Engineer: The target is an HPt domain-containing protein from Bacteroidota: MESTYKHIDLTYVTEIADGNNDLIRELVTIFKSQVIEYRAEFYLHLNNENWESLGALAHKAKSSVAVMGIKILAADLKRLELLAREAKDISVYPEIVKSFDIITNEAVVELDDYVSKLD

The starting nanobody, numbered sequentially along its chain, is: QVQLVESGGGLVQAGGSLRLSCAASRSIRAMLYAGWYRQAPGKQRELVADILSDDSTNYADSVKGRFTIARDNAKNTAYLQMNSLKPEDTAVYYCNALLLGDTADDLWGQGTQVTVSS

The predicted pose of the binder on its target:
């Protein structure tokens, strides 16, 4: 039985790295840096009520989490992207951003575990 | 060290067209993300268009129907076709890409000026 992570699915990453574990390590390092930056920007856009920028960030962050196979966040960020472009249901935006914050922290723990097991 | 090389900017009359290119300086395995951003003087940088690893695209409302993003994996290049240009499109255009080659790199290009005269 393979180990199954709660959030991440690295099938895509392992396919594109094609056996190069150093590339996987580098992609994880980039992801960790991206999510730190995205969290700060998400809260900034929320506080400034800059909905167009919030939606654009959600779209870009969706790309990053999709590469790591974090399906729940990819869906939530797609929803945030669409809602923010129309400034609809604004009261749910903090919930989605908080979910991004929490789940990416948990995903980083899983990624560190995965990387620790690479040759 | 891999870099993003932007080209295709310049001066064009309103209603005209330009095609921007954003090319990896070396052969790469994949361009996992490519996005075009623009910044006009005194304004914040804004997303214009991007393309994800699954080929899904997003466009700013101000450019929908006029601009098209595409990626040519064989040439390690992303393109922004800009049609029906307006003076409001005048800005420095930057590409951002996540490149997977011998290394993984999240890079910004140097910027290319687009000026649309009325």
């Amino acid at each position: 039985m393979e180990s199954t992570y709660k959030h991440i699915d690295l099938t895509y990453v392992t396919e594109i790295a094609d056996g190069n574990n150093d590339l996987i390590r580098e992609l994880v390092t980039i992801f960790k840096s991206q999510v730190i930056e995205y969290r700060a920007e998400f809260y900034l856009h929320l506080n400034n009520e800059n909905w167009e920028s919030l939606g654009a960030l959600a779209h870009k962050a969706k790309s990053s989490v999709a590469v790591m196979g974090i399906k729940i966040l990819a869906a939530d960020l797609k929803r945030l992207e669409l809602l923010a472009r129309e400034a609809k249901d604004i009261s749910v935006y903090p919930e989605i951003v908080k979910s991004f914050d929490i789940i990416t922290n948990e995903a980083v723990v899983e990624l560190d575990d995965y990387v620790s097991k690479l040759d | 060290q891999v870099q993003l090389v932007e080209s295709g900017g310049g001066l064009v009359q309103a209603g005209g067209s330009l095609r921007l290119s954003c090319a990896a300086s070396r052969s790469i395995r994949a361009m996992l993300y490519a996005g075009w951003y623009r910044q006009a003087p005194g304004k914040q940088r804004e997303l214009v268009a991007d393309i994800l690893s699954d080929d899904s695209t997003n466009y700013a409302d101000s450019v929908k129907g006029r601009f098209t993003i595409a990626r040519d994996n064989a040439k390690n290049t992303a393109y922004l076709q800009m049609n029906s240009l307006k003076p409001e499109d005048t800005a420095v255009y930057y590409c951002n890409a996540l490149l997977l080659g011998d290394t993984a790199d999240d890079l910004w290009g140097q910027g290319t000026q687009v000026t649309v005269s009325s």

Analyst: All structures and outcomes here come from predictions of the interface, not from measurements.

Engineer: The binder's Asp50, in CDR2, hydrogen-bonds to target His59. Should I expect D50N to boost binding?

Analyst: No, expect a steep decline. The mutant has no reliable predicted placement. Asparagine is similar in size but neutral, so the negative charge probably matters.

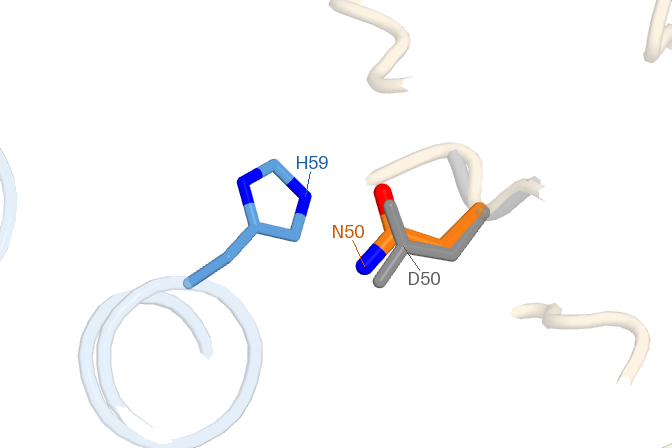
D50N overlaid on the starting pose near target His59, with the old side chain gray, the new one orange and target residues blue. Here and below, any dashes link polar atoms that lie close in one sampled model; some don't hold up in repeat predictions, and the text doesn't count them.

Engineer: D50A removes that hydrogen-bonding group, while Y59F changes a CDR2 tyrosine with no steady target contact. Is this mutant predicted to bind more strongly?

Analyst: No, it appears to bind far more weakly, and its position is uncertain. Losing the carboxylate is the likelier cause, though Y59F isn't tested separately.

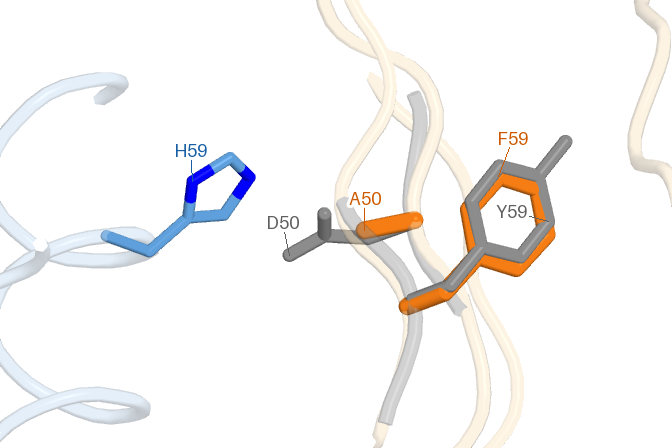
D50A and Y59F overlaid on the starting pose, with target His59.

Engineer: D50H replaces the same aspartate, and T103H changes a CDR3 threonine resting against target Glu26. Is predicted binding up, down, or flat?

Analyst: Far down, with no dependable binding geometry. That fits a need for aspartate, but T103H may contribute.

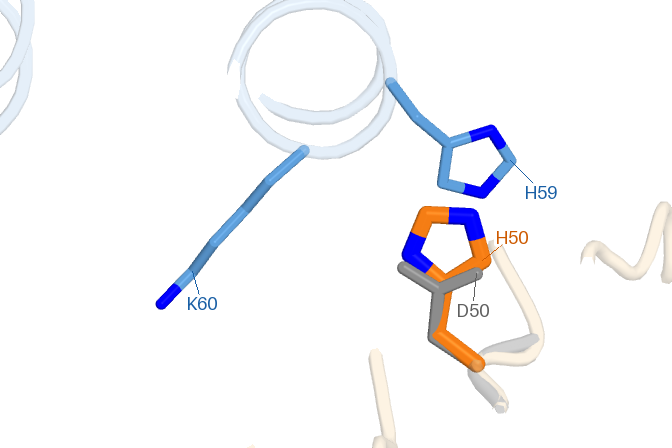
D50H overlaid on the starting pose, with target His59 and Lys60.

Engineer: Gly101 in CDR3 only grazes target Leu23. Should I expect G101P to boost binding?

Analyst: No, expect a large decline. No trustworthy complex emerges. Proline may restrict a backbone that needs glycine's freedom.

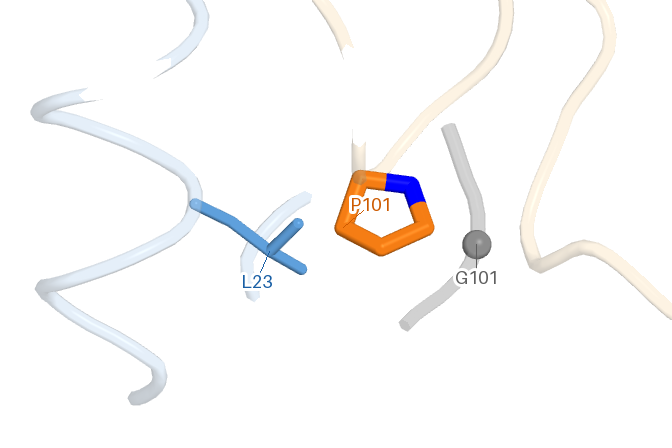
G101P overlaid on the starting pose, with target Leu23.

Engineer: Leu32 in CDR1 lies against target Tyr12 and Ile16. Is L32Y, paired with D50E opposite target His59, predicted to bind more strongly?

Analyst: No, it appears far weaker, with its placement unresolved. Glutamate keeps the charge but may overreach, or tyrosine may crowd its site.

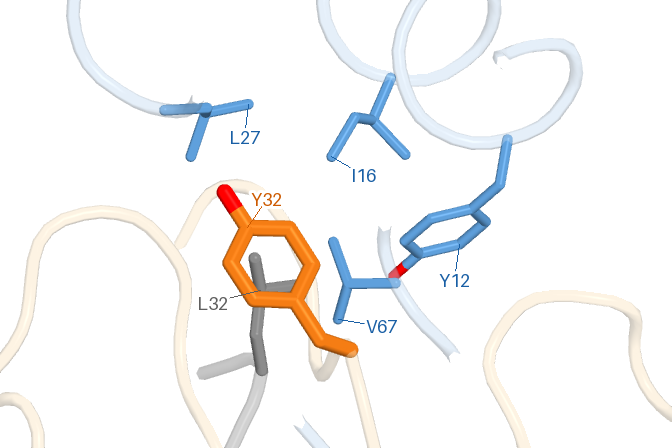
L32Y with target Tyr12, Ile16, Leu27 and Val67.

Engineer: Tyr33 in CDR1 leans on target Lys60, and Ser53 in CDR2 brushes target Tyr12. Up, down, or flat: predicted binding after Y33Q and S53F?

Analyst: Down. Gln33 hydrogen-bonds to target Ser63, and Phe53 meets target Tyr12, Ser63, Ala66 and Val67, while binder Leu32 loses Tyr12. The gains perhaps fail to repay the packing lost at 32 and 33.

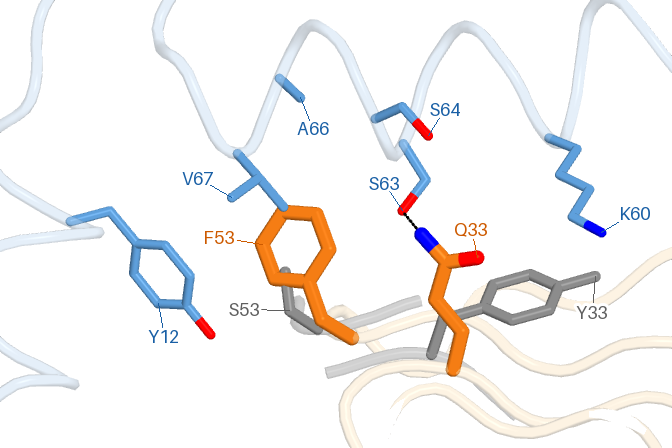
S53F and Y33Q with target Tyr12, Lys60, Ser63, Ala66 and Val67.

Engineer: Back at binder Gly101, on the fringe of target Leu23, should I expect G101F to boost binding?

Analyst: No, expect a decline. The ring hardly reaches Leu23, and binder Leu32 loses target Tyr12. The bulk seems to bring no useful packing.

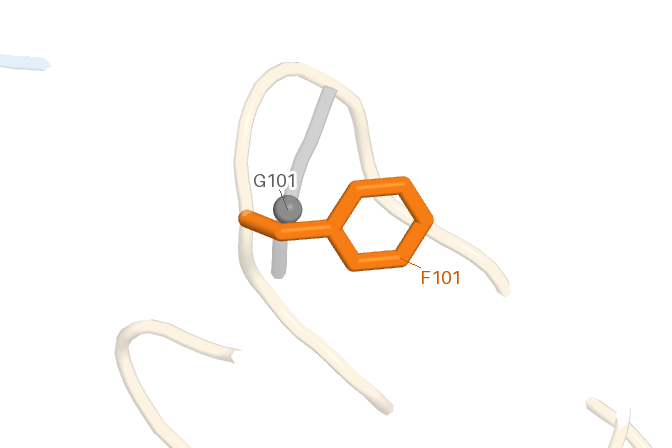
G101F, with no target residue close enough to draw.

Engineer: Is Y33F, changing only the tyrosine against target Lys60, predicted to bind more strongly?

Analyst: No, it appears much weaker and cannot be placed reliably. Only the hydroxyl is removed, suggesting it matters, though the contacts don't show why.

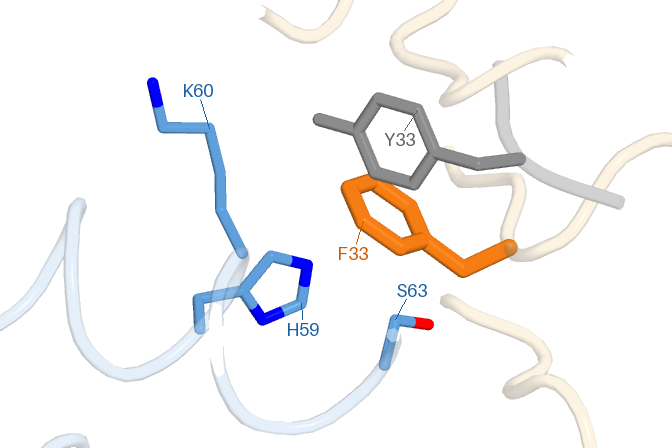
Y33F with target His59, Lys60 and Ser63.

Engineer: Up, down, or flat: predicted binding after G101D, at the glycine skimming target Leu23?

Analyst: Sharply down, without a settled pose. Proline, phenylalanine and aspartate all fare worse, so the loop's shape may depend on glycine.

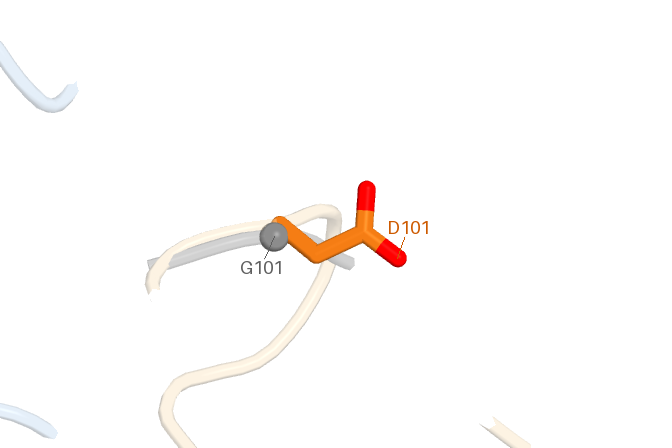
G101D, with no target residue close enough to draw.

Engineer: Arg29 in CDR1 hydrogen-bonds to target Ala17's backbone and touches Leu23. Asn58 in CDR2 rests on target His59. Should I expect R29I with N58R to boost binding?

Analyst: Yes, a large boost is likely, and this mutant replaces the starting design as the template. Arg58 lies along target Gly55, Ala56 and His59 and forms a salt bridge with Glu81, despite the target's positive Arg85 nearby. Ile29 has no steady contact, and binder Leu32 loses target Tyr12. Arginine's reach and charge plausibly help, but this pair doesn't separate the substitutions.

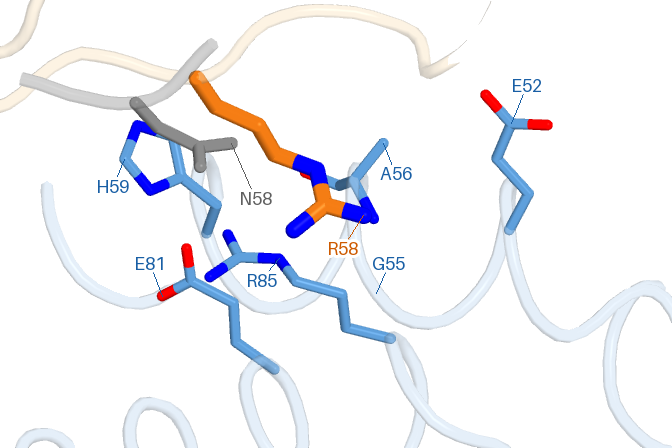
N58R with target Glu52, Gly55, Ala56, His59, Glu81 and Arg85.

Engineer: In this template, Leu100 in CDR3 contacts target Ile16 and Leu23. Is L100V predicted to bind more strongly?

Analyst: Yes, it appears stronger and becomes the template. Val100 keeps Leu23, and binder Leu32 regains target Tyr12. A shorter hydrophobic side chain may let the neighboring loops settle better.

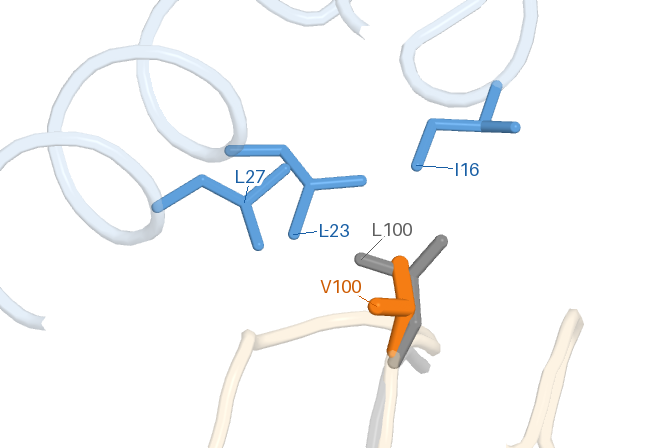
L100V with target Ile16, Leu23 and Leu27.

Engineer: Binder Ile29 now just brushes target Ile16. Up, down, or flat: predicted binding after the reversal I29R?

Analyst: Down, so Ile29 stays. Arg29 hydrogen-bonds to the backbones of target Ile16 and Ala17, and binder Leu32 gains Ile16, so the contacts don't explain the decline. Partly burying a charge might cost more than those bonds return.

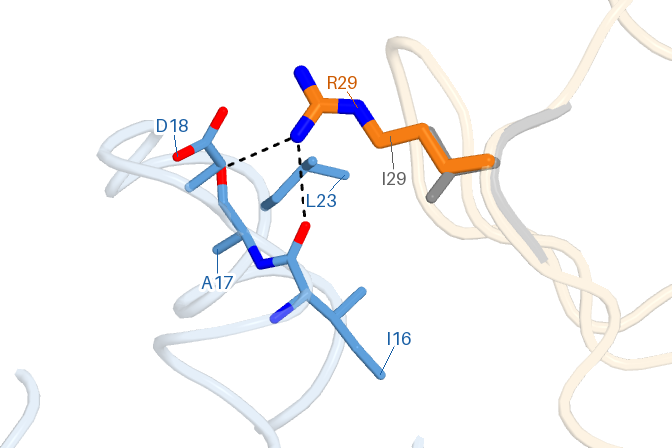
I29R with target Ile16, Ala17, Asp18 and Leu23.

Engineer: In CDR2, Leu52 sits against target His59 and Ser63, while Ser53 scarcely reaches target Tyr12. Should I expect L52T with S53E to boost binding?

Analyst: Yes, a boost is likely, and both join the template. Thr52 keeps Ser63, while Glu53 hydrogen-bonds to it and lies against target Tyr12 and Val67. Binder Ser56 gains a hydrogen bond to target His59 and Leu32 gains target Ile16, though binder Asp106 loses its bond to target Gln34. Glutamate may supply both packing and a polar tip while threonine makes room, but neither is tested alone.

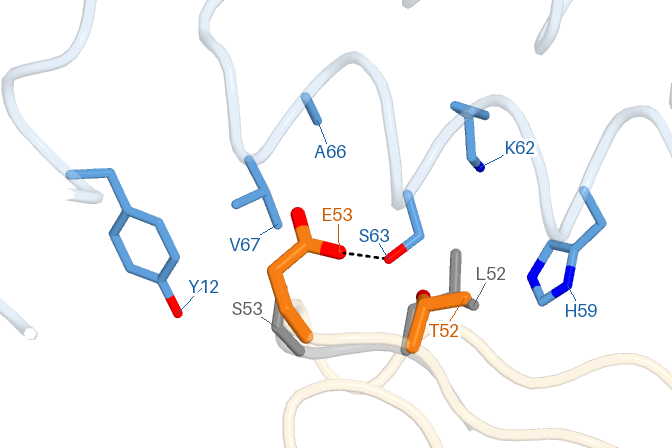
L52T and S53E with target Tyr12, His59, Ser63 and Val67.

Engineer: In CDR3, Leu98 contacts target Ile30. Ala104 nestles against target Glu26 and Leu27, its backbone hydrogen-bonded to Glu26. Is L98Q with A104Q predicted to bind more strongly?

Analyst: No, it appears far weaker, with no credible placement. Glutamine may be too polar at 98, too large at 104, or both.

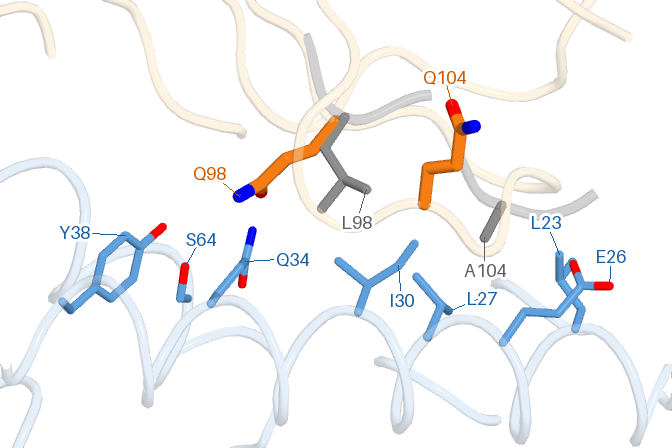
A104Q and L98Q overlaid on the template's pose, with target Leu23, Glu26, Leu27 and Ile30.

Engineer: Up, down, or flat: predicted binding after A104M alone, at that alanine against target Glu26 and Leu27?

Analyst: Far down, and the pose is uncertain. Even a flexible hydrophobic side chain fares badly, suggesting little room against this helix.

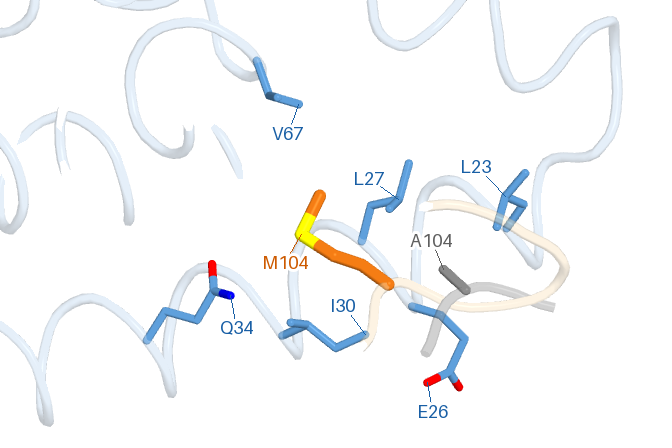
A104M with target Leu23, Glu26, Leu27 and Ile30.

Engineer: Binder Leu32 contacts target Tyr12 and Ile16, and Asp106 in CDR3 grazes target Ile30 and Gln34. Should I expect L32F with D106S to boost binding?

Analyst: No, expect a decline. Phe32 keeps leucine's partners, and Ser106 skims Ile30. Binder Asp102 gains a backbone hydrogen bond to target Asn20, but Glu53 loses target Tyr12, and Val100 loses the contact it has with target Ile16 in this template. The ring may displace its neighbors, though D106S could also matter.

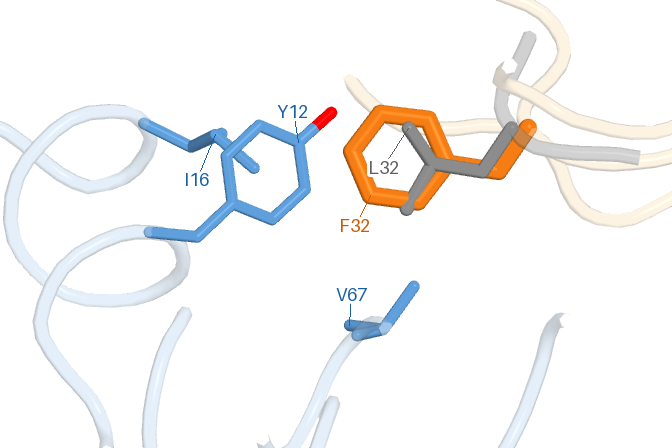
L32F with target Tyr12, Ile16 and Val67.

Engineer: L32Y changes that same leucine, and A104H the alanine against target Glu26 and Leu27. Is this mutant predicted to bind more strongly?

Analyst: No, it appears much weaker, with no reliable arrangement. Crowding at either site would fit the earlier mutants.

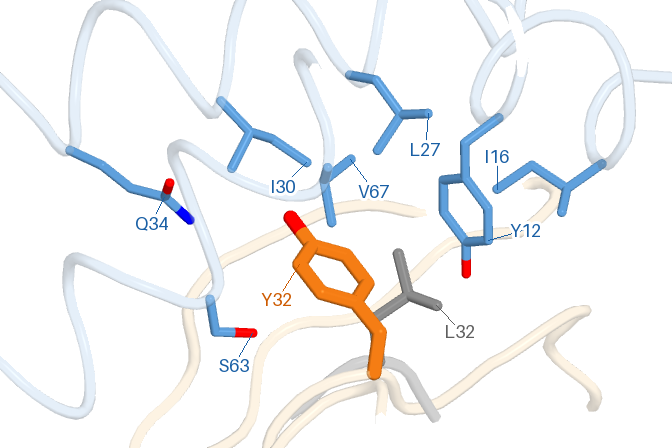
L32Y with target Tyr12, Ile16, Leu27 and Val67.

Engineer: Which design comes out best?

Analyst: The template carrying R29I, L52T, S53E, N58R and L100V has a confidently modelled interface and is predicted to bind far better than the start: QVQLVESGGGLVQAGGSLRLSCAASRSIIAMLYAGWYRQAPGKQRELVADITEDDSTRYADSVKGRFTIARDNAKNTAYLQMNSLKPEDTAVYYCNALLVGDTADDLWGQGTQVTVSS

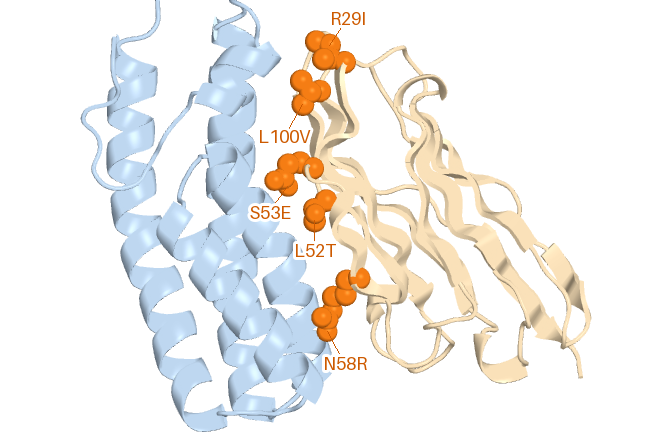
The final complex, with the target pale blue, the binder pale orange and side chains that differ from the start as orange spheres.

Engineer: What does this target want from a binder?

Analyst: The predictions favor a polar CDR2: Asp50 and Ser56 hydrogen-bonding to target His59, Arg58 reaching target Glu81, and Thr52 with Glu53 at target Ser63. The substitutions at 52, 53 and 58 are supported only as parts of pairs. Nearby, binder Tyr33, with its hydroxyl retained, and Asn96 meet target Lys60.

Against the target's hydrophobic surface, they favor modest aliphatic side chains: binder Leu32 on Tyr12 and Ile16, Val100 on Ile16 and Leu23, Leu98 on Ile30, and a small Ala104 by Leu27, its backbone bonded to target Glu26. Isoleucine is preferred to arginine at binder position 29, despite arginine's hydrogen bonds.

They disfavor replacing binder Asp50, Tyr33 or Gly101, enlarging Ala104 and, less certainly, putting an aromatic ring at 32.